# Swaps in a nanobody against a streptococcal TetR-like protein

A phenylalanine, next to a cysteine on a helix, was the most distinctive residue of the site on this target, a TetR-like C-terminal domain-containing protein from Streptococcus agalactiae. All structures and effects below come from a structural model and, though plausible, remain unverified predictions.

Target: LYEEVILKEMLSYMYTNKEIIKSFVCFFPNIYNIIKDYIKGMIIHSDIPDLEKQLETAYQIPYSFALDIYISTIESIILNWIDNDFTEEPEEIAKYITSVVRI

Starting nanobody: QVQLVESGGRLVQTGGSLRLSCAASGDTFYIKSMGWFRQAPGKEREFVAAIRLKFDSTYYADSVAGRFTISRDNAKNTVALQMNSLKPEDTAIYYCAAADRRGYSNQKIYWGQGTQVTVSS

Co-folded model of the target and the binder:
């Protein structure tokens, strides 16, 4: 539930700004780091209760490894969405994320 | 390594048209975007137009929107800039640019040597 709310908020914000993002990814040299920092920030500073315990339970490995995998998976899906010119609706991308990420 | 070769810059009169071409060669598999920048004397290099190569999405600076069109040529990794309704303020060296992205960690921009466009009154 909390993950779904955070994902929808983040994805909708990016979708609303998709033309600006698509323009910047052409040549703005630091854009991918900015996007990754945004994604990581949304997750780490979220209100997801007991995120550490949820990640360790879901991935069955220590938090630092599980968090890296969780964030990297979400980043990969979102960056692919951007590379495909935001073709999918945000709800579809949220479904992709929740289908492969286990919390 | 990626090499960019521009062509087509020359002197034209106000209101005229000109087509620039840029071909990318070398290790081009990771080039995701190509585009054009320009630099007038005493000014900083400014963005003109870009094309994202996967679906040919295009983007233009406000100063050229409606007058310039970026497109892909039939040749691999070749882009063109069609410039119509040229004005003296379009006078600049036009640089081709290509963005190389290997995964999502770094973006490297390759630049051509430039081609001069001069628009006379």

Numbering runs sequentially along each chain rather than by an antibody scheme. At the start, the nanobody's Phe37, Ala50, Ala97, Ala99 and Ile109 surrounded that phenylalanine, target Phe27. CDR2 covered target Lys22, Cys26 and Asp85, while CDR3 reached target Tyr32, Leu79 and Asp83. Each round applied swaps to the incumbent, the best design so far.

## Round 1: A99M/Q107Y

A99M/Q107Y, both in CDR3, was expected to be a stronger binder and became the incumbent. Met99 kept alanine's contact with target Phe27, offering a longer nonpolar side chain. Tyr107 traded glutamine's hydrogen bond to the target Phe28 backbone for packing against target Pro29. Either could have improved hydrophobic burial.

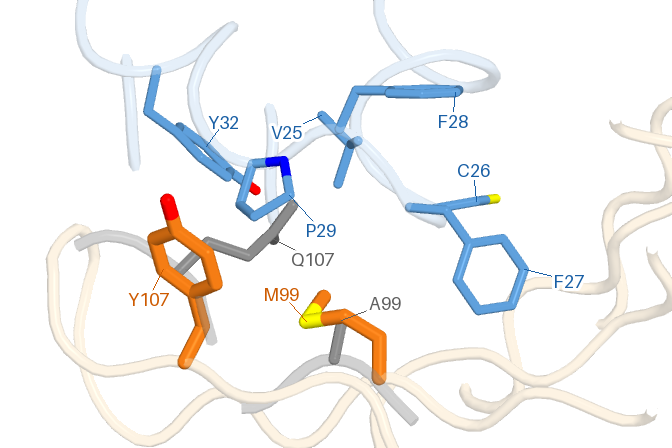
Q107Y and A99M near target Phe27, Phe28 and Pro29, with old side chains gray, new ones orange and target residues blue. Throughout, dashed lines are the polar contacts of just the one model drawn; the text goes by what most predictions agree on, which may be fewer bonds.

## Round 2: K54E/Y59I/Y107L

K54E/Y59I/Y107L gave a large predicted loss, with no reliable placement on the target. In CDR2, Lys54 had hydrogen-bonded to target Asn84, and Tyr59 had covered target Lys22, Ser23 and Cys26. Glutamate near target Asp85 may have been repelled, and both tyrosine rings were gone.

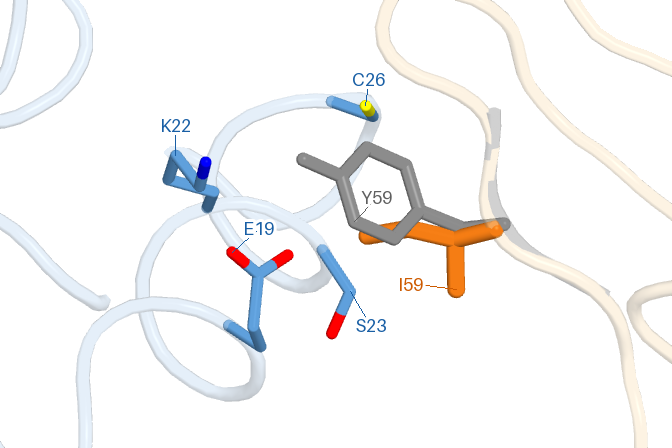
Y59I, overlaid on the earlier pose, beside target Glu19, Lys22, Ser23 and Cys26.

## Round 3: D100A/R101M/Y104H/I109V

D100A/R101M/Y104H/I109V, all in CDR3, was computed to be favorable and was carried forward. Met101 still lay against target Tyr32 but gave up arginine's hydrogen bond to it and salt bridge to target Asp83. His104 preserved tyrosine's packing on target Tyr32, Leu79 and Asp83, and its hydrogen bond to Asp83. Val109 only grazed target Phe27, and position 100 had no lasting contact either way.

Elsewhere, binder Phe47 reached target Phe27, Met99 reached target Cys26, and Tyr59 hydrogen-bonded to target Glu19. These additions may explain the gain, but no swap was isolated.

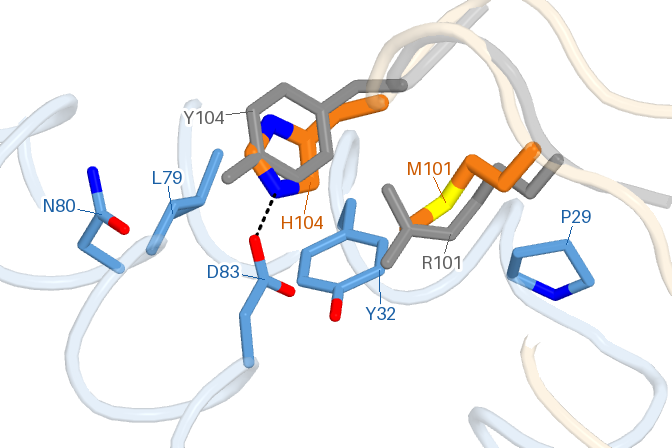
Y104H and R101M near target Tyr32, Leu79 and Asp83.

## Round 4: G35W/R52T

The predicted effect of G35W/R52T was strongly negative. Trp35 in CDR1 pressed against target Phe27, which glycine had only skirted, but the nanobody shifted and its framework Phe37 and Phe47 lost that ring. In CDR2, Thr52 lacked arginine's salt bridge to target Asp85 and hydrogen bond to the target Ile82 backbone. Crowding and lost polar anchoring were both plausible causes.

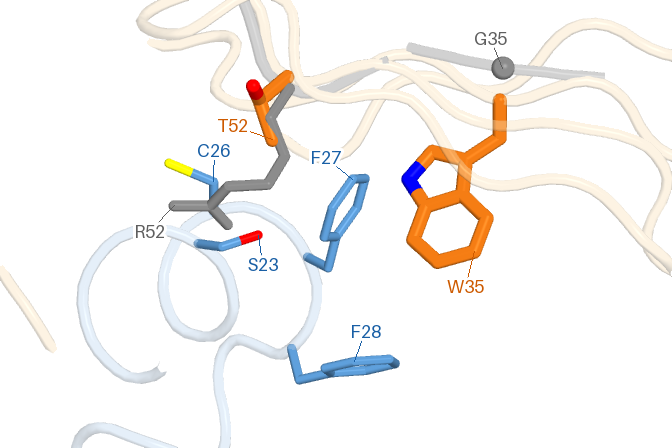
R52T and G35W near target Cys26 and Phe27, with the old binder overlaid on the new pose.

## Round 5: R52T/S57D

R52T/S57D was far less likely to bind, by the model, and had no dependable pose. Binder Arg52 and Ser57 had both engaged target Asp85. Removing the positive charge while adding a negative one probably turned attraction into repulsion.

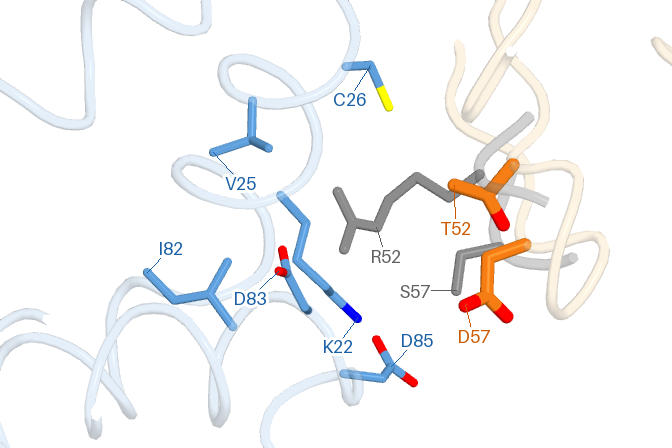
R52T and S57D near target Lys22, Ile82 and Asp85.

## Round 6: F55Y/H104Y/Y107P/K108Y

F55Y/H104Y/Y107P/K108Y was computed to be highly unfavorable. Tyr55 in CDR2 gained a hydrogen bond to target Asn84 but left target Asp85. Tyr104 hydrogen-bonded to target Lys36 and the Leu79 backbone instead of Asp83. Pro107 kept target Pro29 but lost Asn30, and position 108 stayed off the interface.

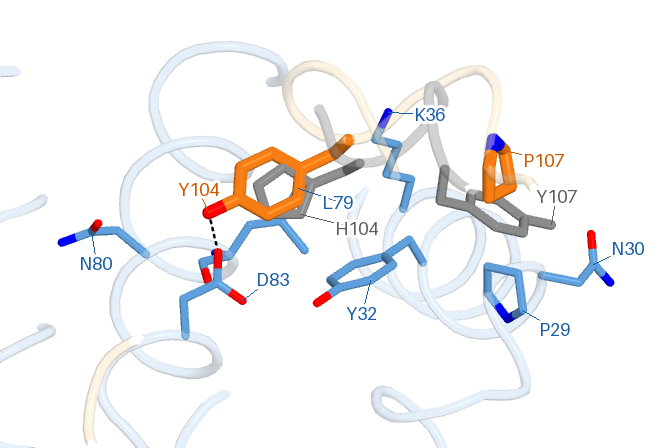
H104Y and Y107P near target Pro29, Lys36, Leu79 and Asp83.

## Round 7: R52P/F55I/Y59Q/S105D

R52P/F55I/Y59Q/S105D was expected to be a much weaker binder, and the model could not place it confidently. CDR2 lost its salt-bridging arginine, the Phe55 ring over target Asn84 and Asp85, and the Tyr59 ring, probably dismantling its grip. Ser105 in CDR3 had only brushed target Asn33.

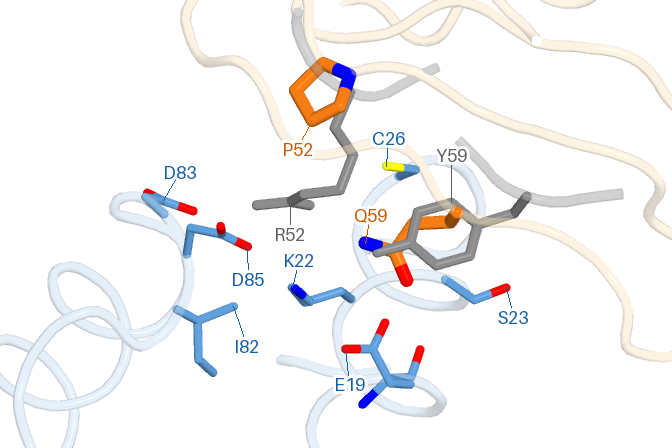
Y59Q and R52P near target Glu19, Lys22, Cys26 and Asp85.

## Round 8: S33N/R52L/Y59K/S105R

A large predicted loss followed S33N/R52L/Y59K/S105R, with no settled pose. Ser33 in CDR1 had hydrogen-bonded to the target Cys26 backbone. Leu52 could not reproduce arginine's polar bonds, and Lys59 brought a like charge near target Lys22. Any of these could have contributed.

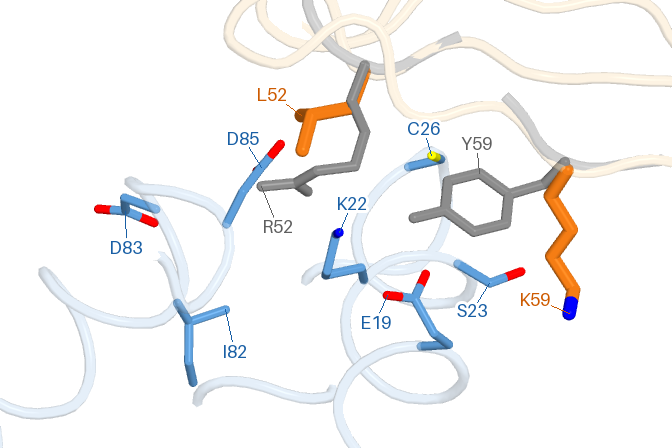
R52L and Y59K, overlaid on the earlier pose, near target Lys22, Cys26 and Asp85.

## Round 9: Y59Q/H104V

Y59Q/H104V had a strongly negative predicted effect. Gln59 retained only target Lys22, losing the Glu19 hydrogen bond and the packing on Ser23 and Cys26. Val104 sat by target Tyr32 and Asn33, away from Leu79 and Asp83. Both positions apparently benefited from a ring bearing a polar group.

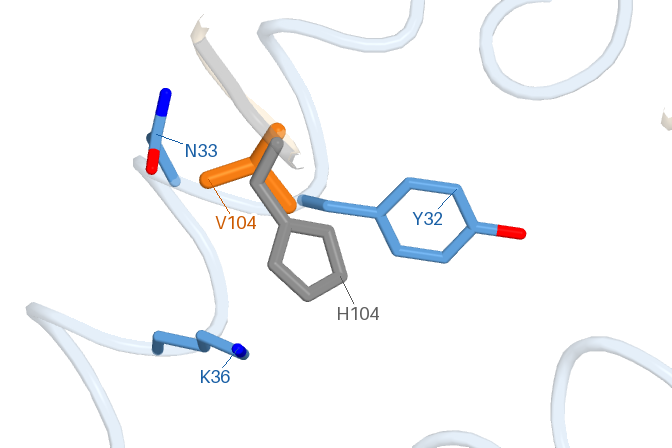
H104V near target Tyr32, Asn33 and Lys36, with the old binder overlaid on the new pose.

## Round 10: H104Y/Y107P

H104Y/Y107P was computed to be very unfavorable, so the other swaps of round 6 were not needed for a large loss. Tyr104 again lacked the hydrogen bond to target Asp83, and Pro107 touched only target Pro29. Proline's rigid backbone may also have distorted CDR3, as binder Met99 left target Pro29.

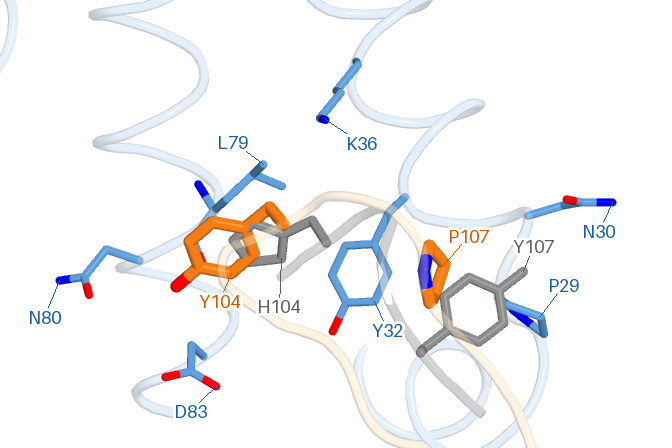
H104Y and Y107P beside target Pro29, Tyr32, Leu79 and Asp83.

## Round 11: G35P/Y107D

By the model, G35P/Y107D was much less likely to bind. Pro35 met target Phe27, but the pose moved and binder Ala50 lost target Cys26 and Phe27. Asp107 merely skimmed target Phe28 through Tyr32, its charge probably a poor match for the nonpolar Pro29 there.

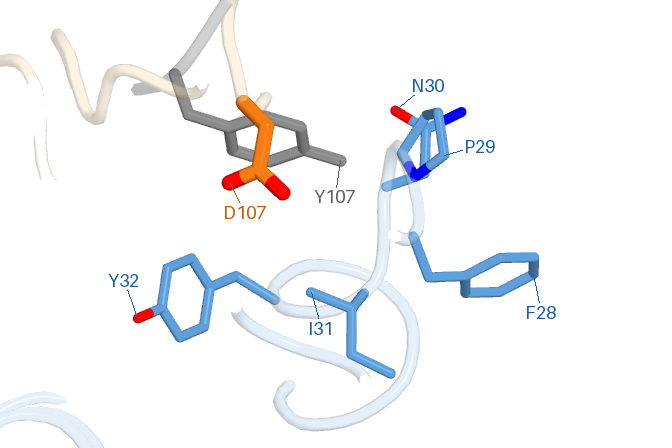
Y107D along target Phe28 through Tyr32, with the old binder overlaid on the new pose.

## Round 12: G35F/Y59F/M101Q/Y107W

G35F/Y59F/M101Q/Y107W produced a large predicted loss and no trustworthy pose. Phe59 lacked the hydroxyl suited to target Glu19, and Gln101 offered target Tyr32 a more polar partner. Added bulk at binder positions 35 and 107 may have crowded target Phe27 and Pro29.

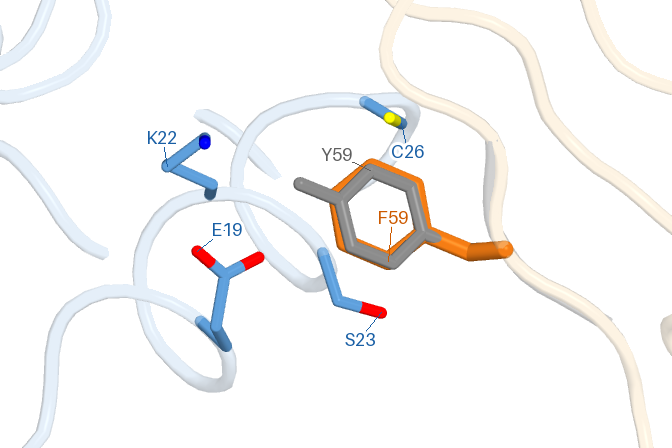
Y59F, overlaid on the earlier pose, near target Glu19, Lys22, Ser23 and Cys26.

## Round 13: D56G/G103S/Y107A

The predicted effect of D56G/G103S/Y107A was positive, and it replaced the round 3 incumbent. Ala107 kept target Pro29 and released Asn30, suggesting that a ring was unnecessary there. Positions 56 (CDR2) and 103 (CDR3) made no persistent contact before or after. Binder Ser57 gained a hydrogen bond to target Lys22 and Val109 settled against target Phe27, while Tyr59 left target Cys26. The loops may have seated better, though the responsible swap was unclear.

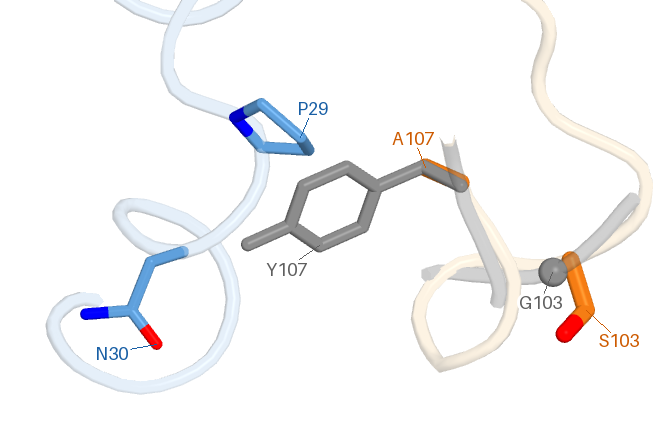
Y107A and G103S with target Pro29 and Asn30.

## Round 14: Y59D/H104F/A107L

Y59D/H104F/A107L was expected to be a far weaker binder and could not be placed reliably. Asp59 put a negative charge where tyrosine had bonded to target Glu19, and Phe104 could not hydrogen-bond to target Asp83. Leu107 added bulk by target Pro29, with unknown effect.

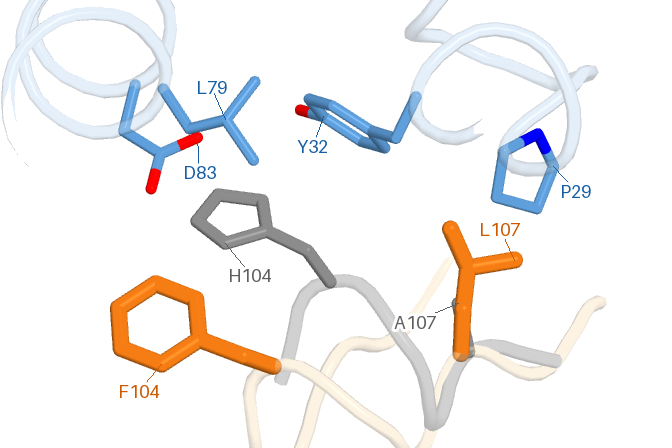
H104F and A107L, overlaid on the earlier pose, near target Pro29, Tyr32, Leu79 and Asp83.

## Round 15: S33T/M34D/G35E/R52P

S33T/M34D/G35E/R52P was computed to be severely unfavorable, leaving the pose undetermined. It introduced acids into CDR1 beside hydrophobic target Phe27, altered the serine bonded to target Cys26, and removed the arginine paired with target Asp85. Burying unpaired charges was probably costly.

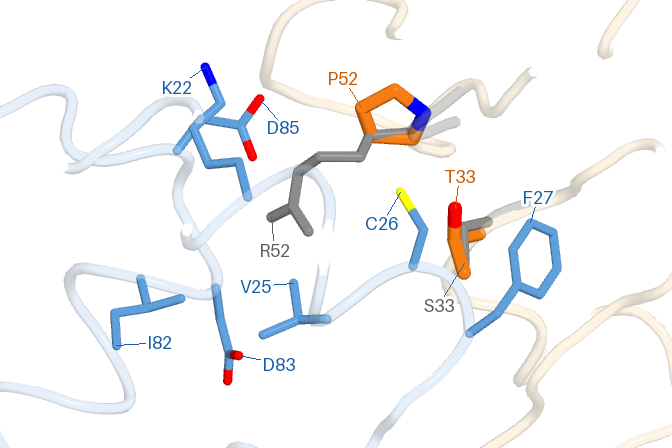
R52P and S33T, overlaid on the earlier pose, near target Cys26, Phe27 and Asp85.

## Round 16: G35S/R52Y/A98G/S105R

With G35S/R52Y/A98G/S105R, the model found binding much less likely and gave no credible pose. Binder Gly35 and Ala98 had lain at the margin of target Phe27, and Ser105 at that of target Lys36. Tyr52 could not form the salt bridge to target Asp85, a likely contributor.

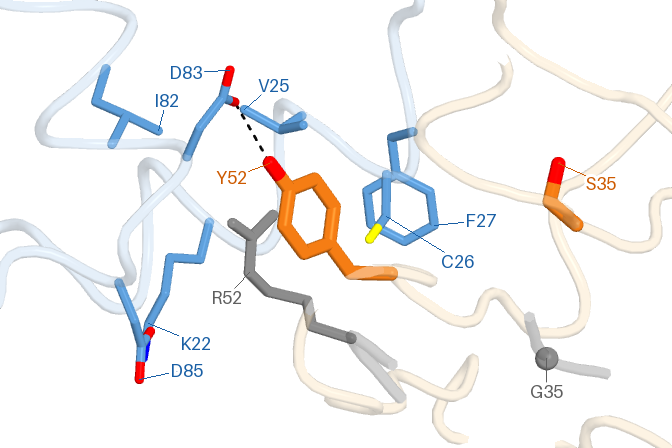
R52Y and G35S near target Cys26, Phe27, Ile82 and Asp85.

## Round 17: F55Y/H104Y

F55Y/H104Y gave a predicted loss, milder than in round 6. Tyr55 matched phenylalanine's packing on target Asn84 and Asp85. Tyr104 left target Asp83 and bonded to the Leu79 and Asn80 backbone, while binder Arg52 switched its backbone partner from target Ile82 to Asp83. Histidine may have fitted this CDR3 better, although tyrosine had reached Asp83 before round 3.

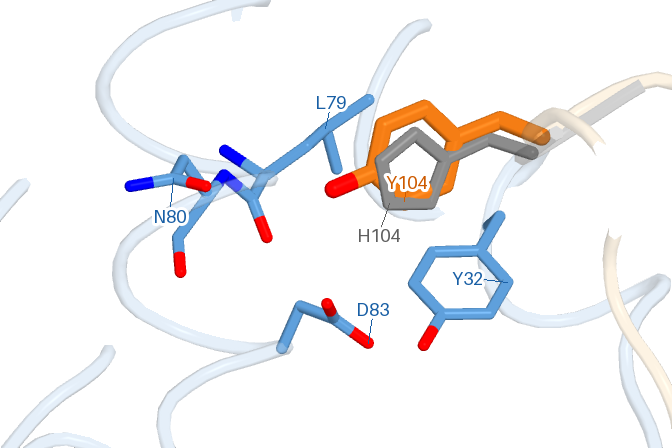
H104Y near target Tyr32, Leu79, Asn80 and Asp83.

## Round 18: H104A/A107L/V109F

The predicted effect of H104A/A107L/V109F was sharply negative, and no convincing pose emerged. Ala104 was probably too short to span target Tyr32, Leu79 and Asp83, while Leu107 and Phe109 may have overfilled the space around target Pro29 and Phe27.

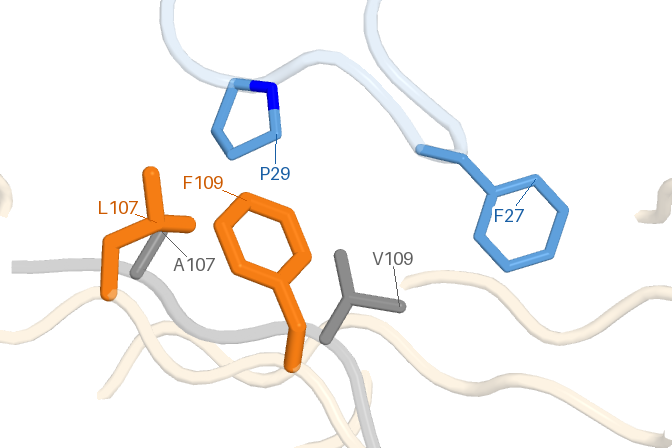
V109F and A107L, overlaid on the earlier pose, beside target Phe27 and Pro29.

## The resulting design

The round 13 design was best overall, carrying D56G/A99M/D100A/R101M/G103S/Y104H/Q107A/I109V. It was expected to be a much stronger binder than the start, with a moderately confident modelled interface.

Final nanobody: QVQLVESGGRLVQTGGSLRLSCAASGDTFYIKSMGWFRQAPGKEREFVAAIRLKFGSTYYADSVAGRFTISRDNAKNTVALQMNSLKPEDTAIYYCAAMAMRSHSNAKVYWGQGTQVTVSS

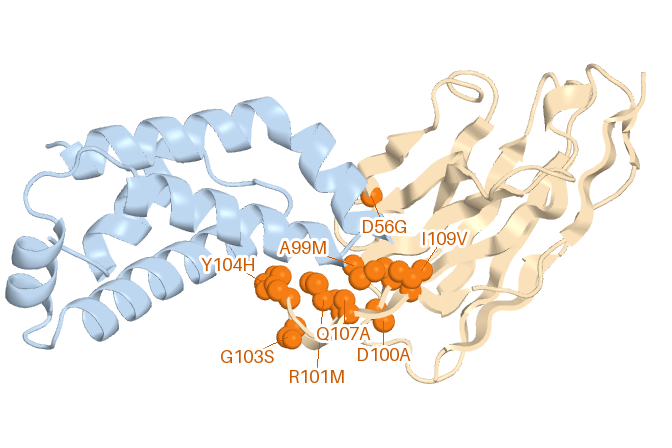
The final complex, with the target pale blue, the binder pale orange and side chains that differ from the start as orange spheres.

## What the predictions favored

Because swaps always came in groups, preferences at single positions are inferences. The predictions favored a nonpolar enclosure for target Phe27 and Cys26, built from binder Phe37, Phe47, Ala50, Ala97, Met99 and Val109, with Ser33 bonding to the Cys26 backbone and glycine leaving room at position 35.

In CDR2, they favored Arg52 and Ser57 as partners for target Asp85, Lys54 and Phe55 at target Asn84, and Tyr59 spanning target Glu19, Lys22 and Ser23. In CDR3, they favored Met101 against target Tyr32, His104 bonding to target Asp83, and a small Ala107 on target Pro29, where tyrosine also served.

They disfavored every variant that replaced binder Gly35, Arg52 or Tyr59, as well as those with new acids near target Phe27, Glu19 or Asp85, a nonpolar residue at binder position 104, or proline, aspartate, leucine or tryptophan at 107.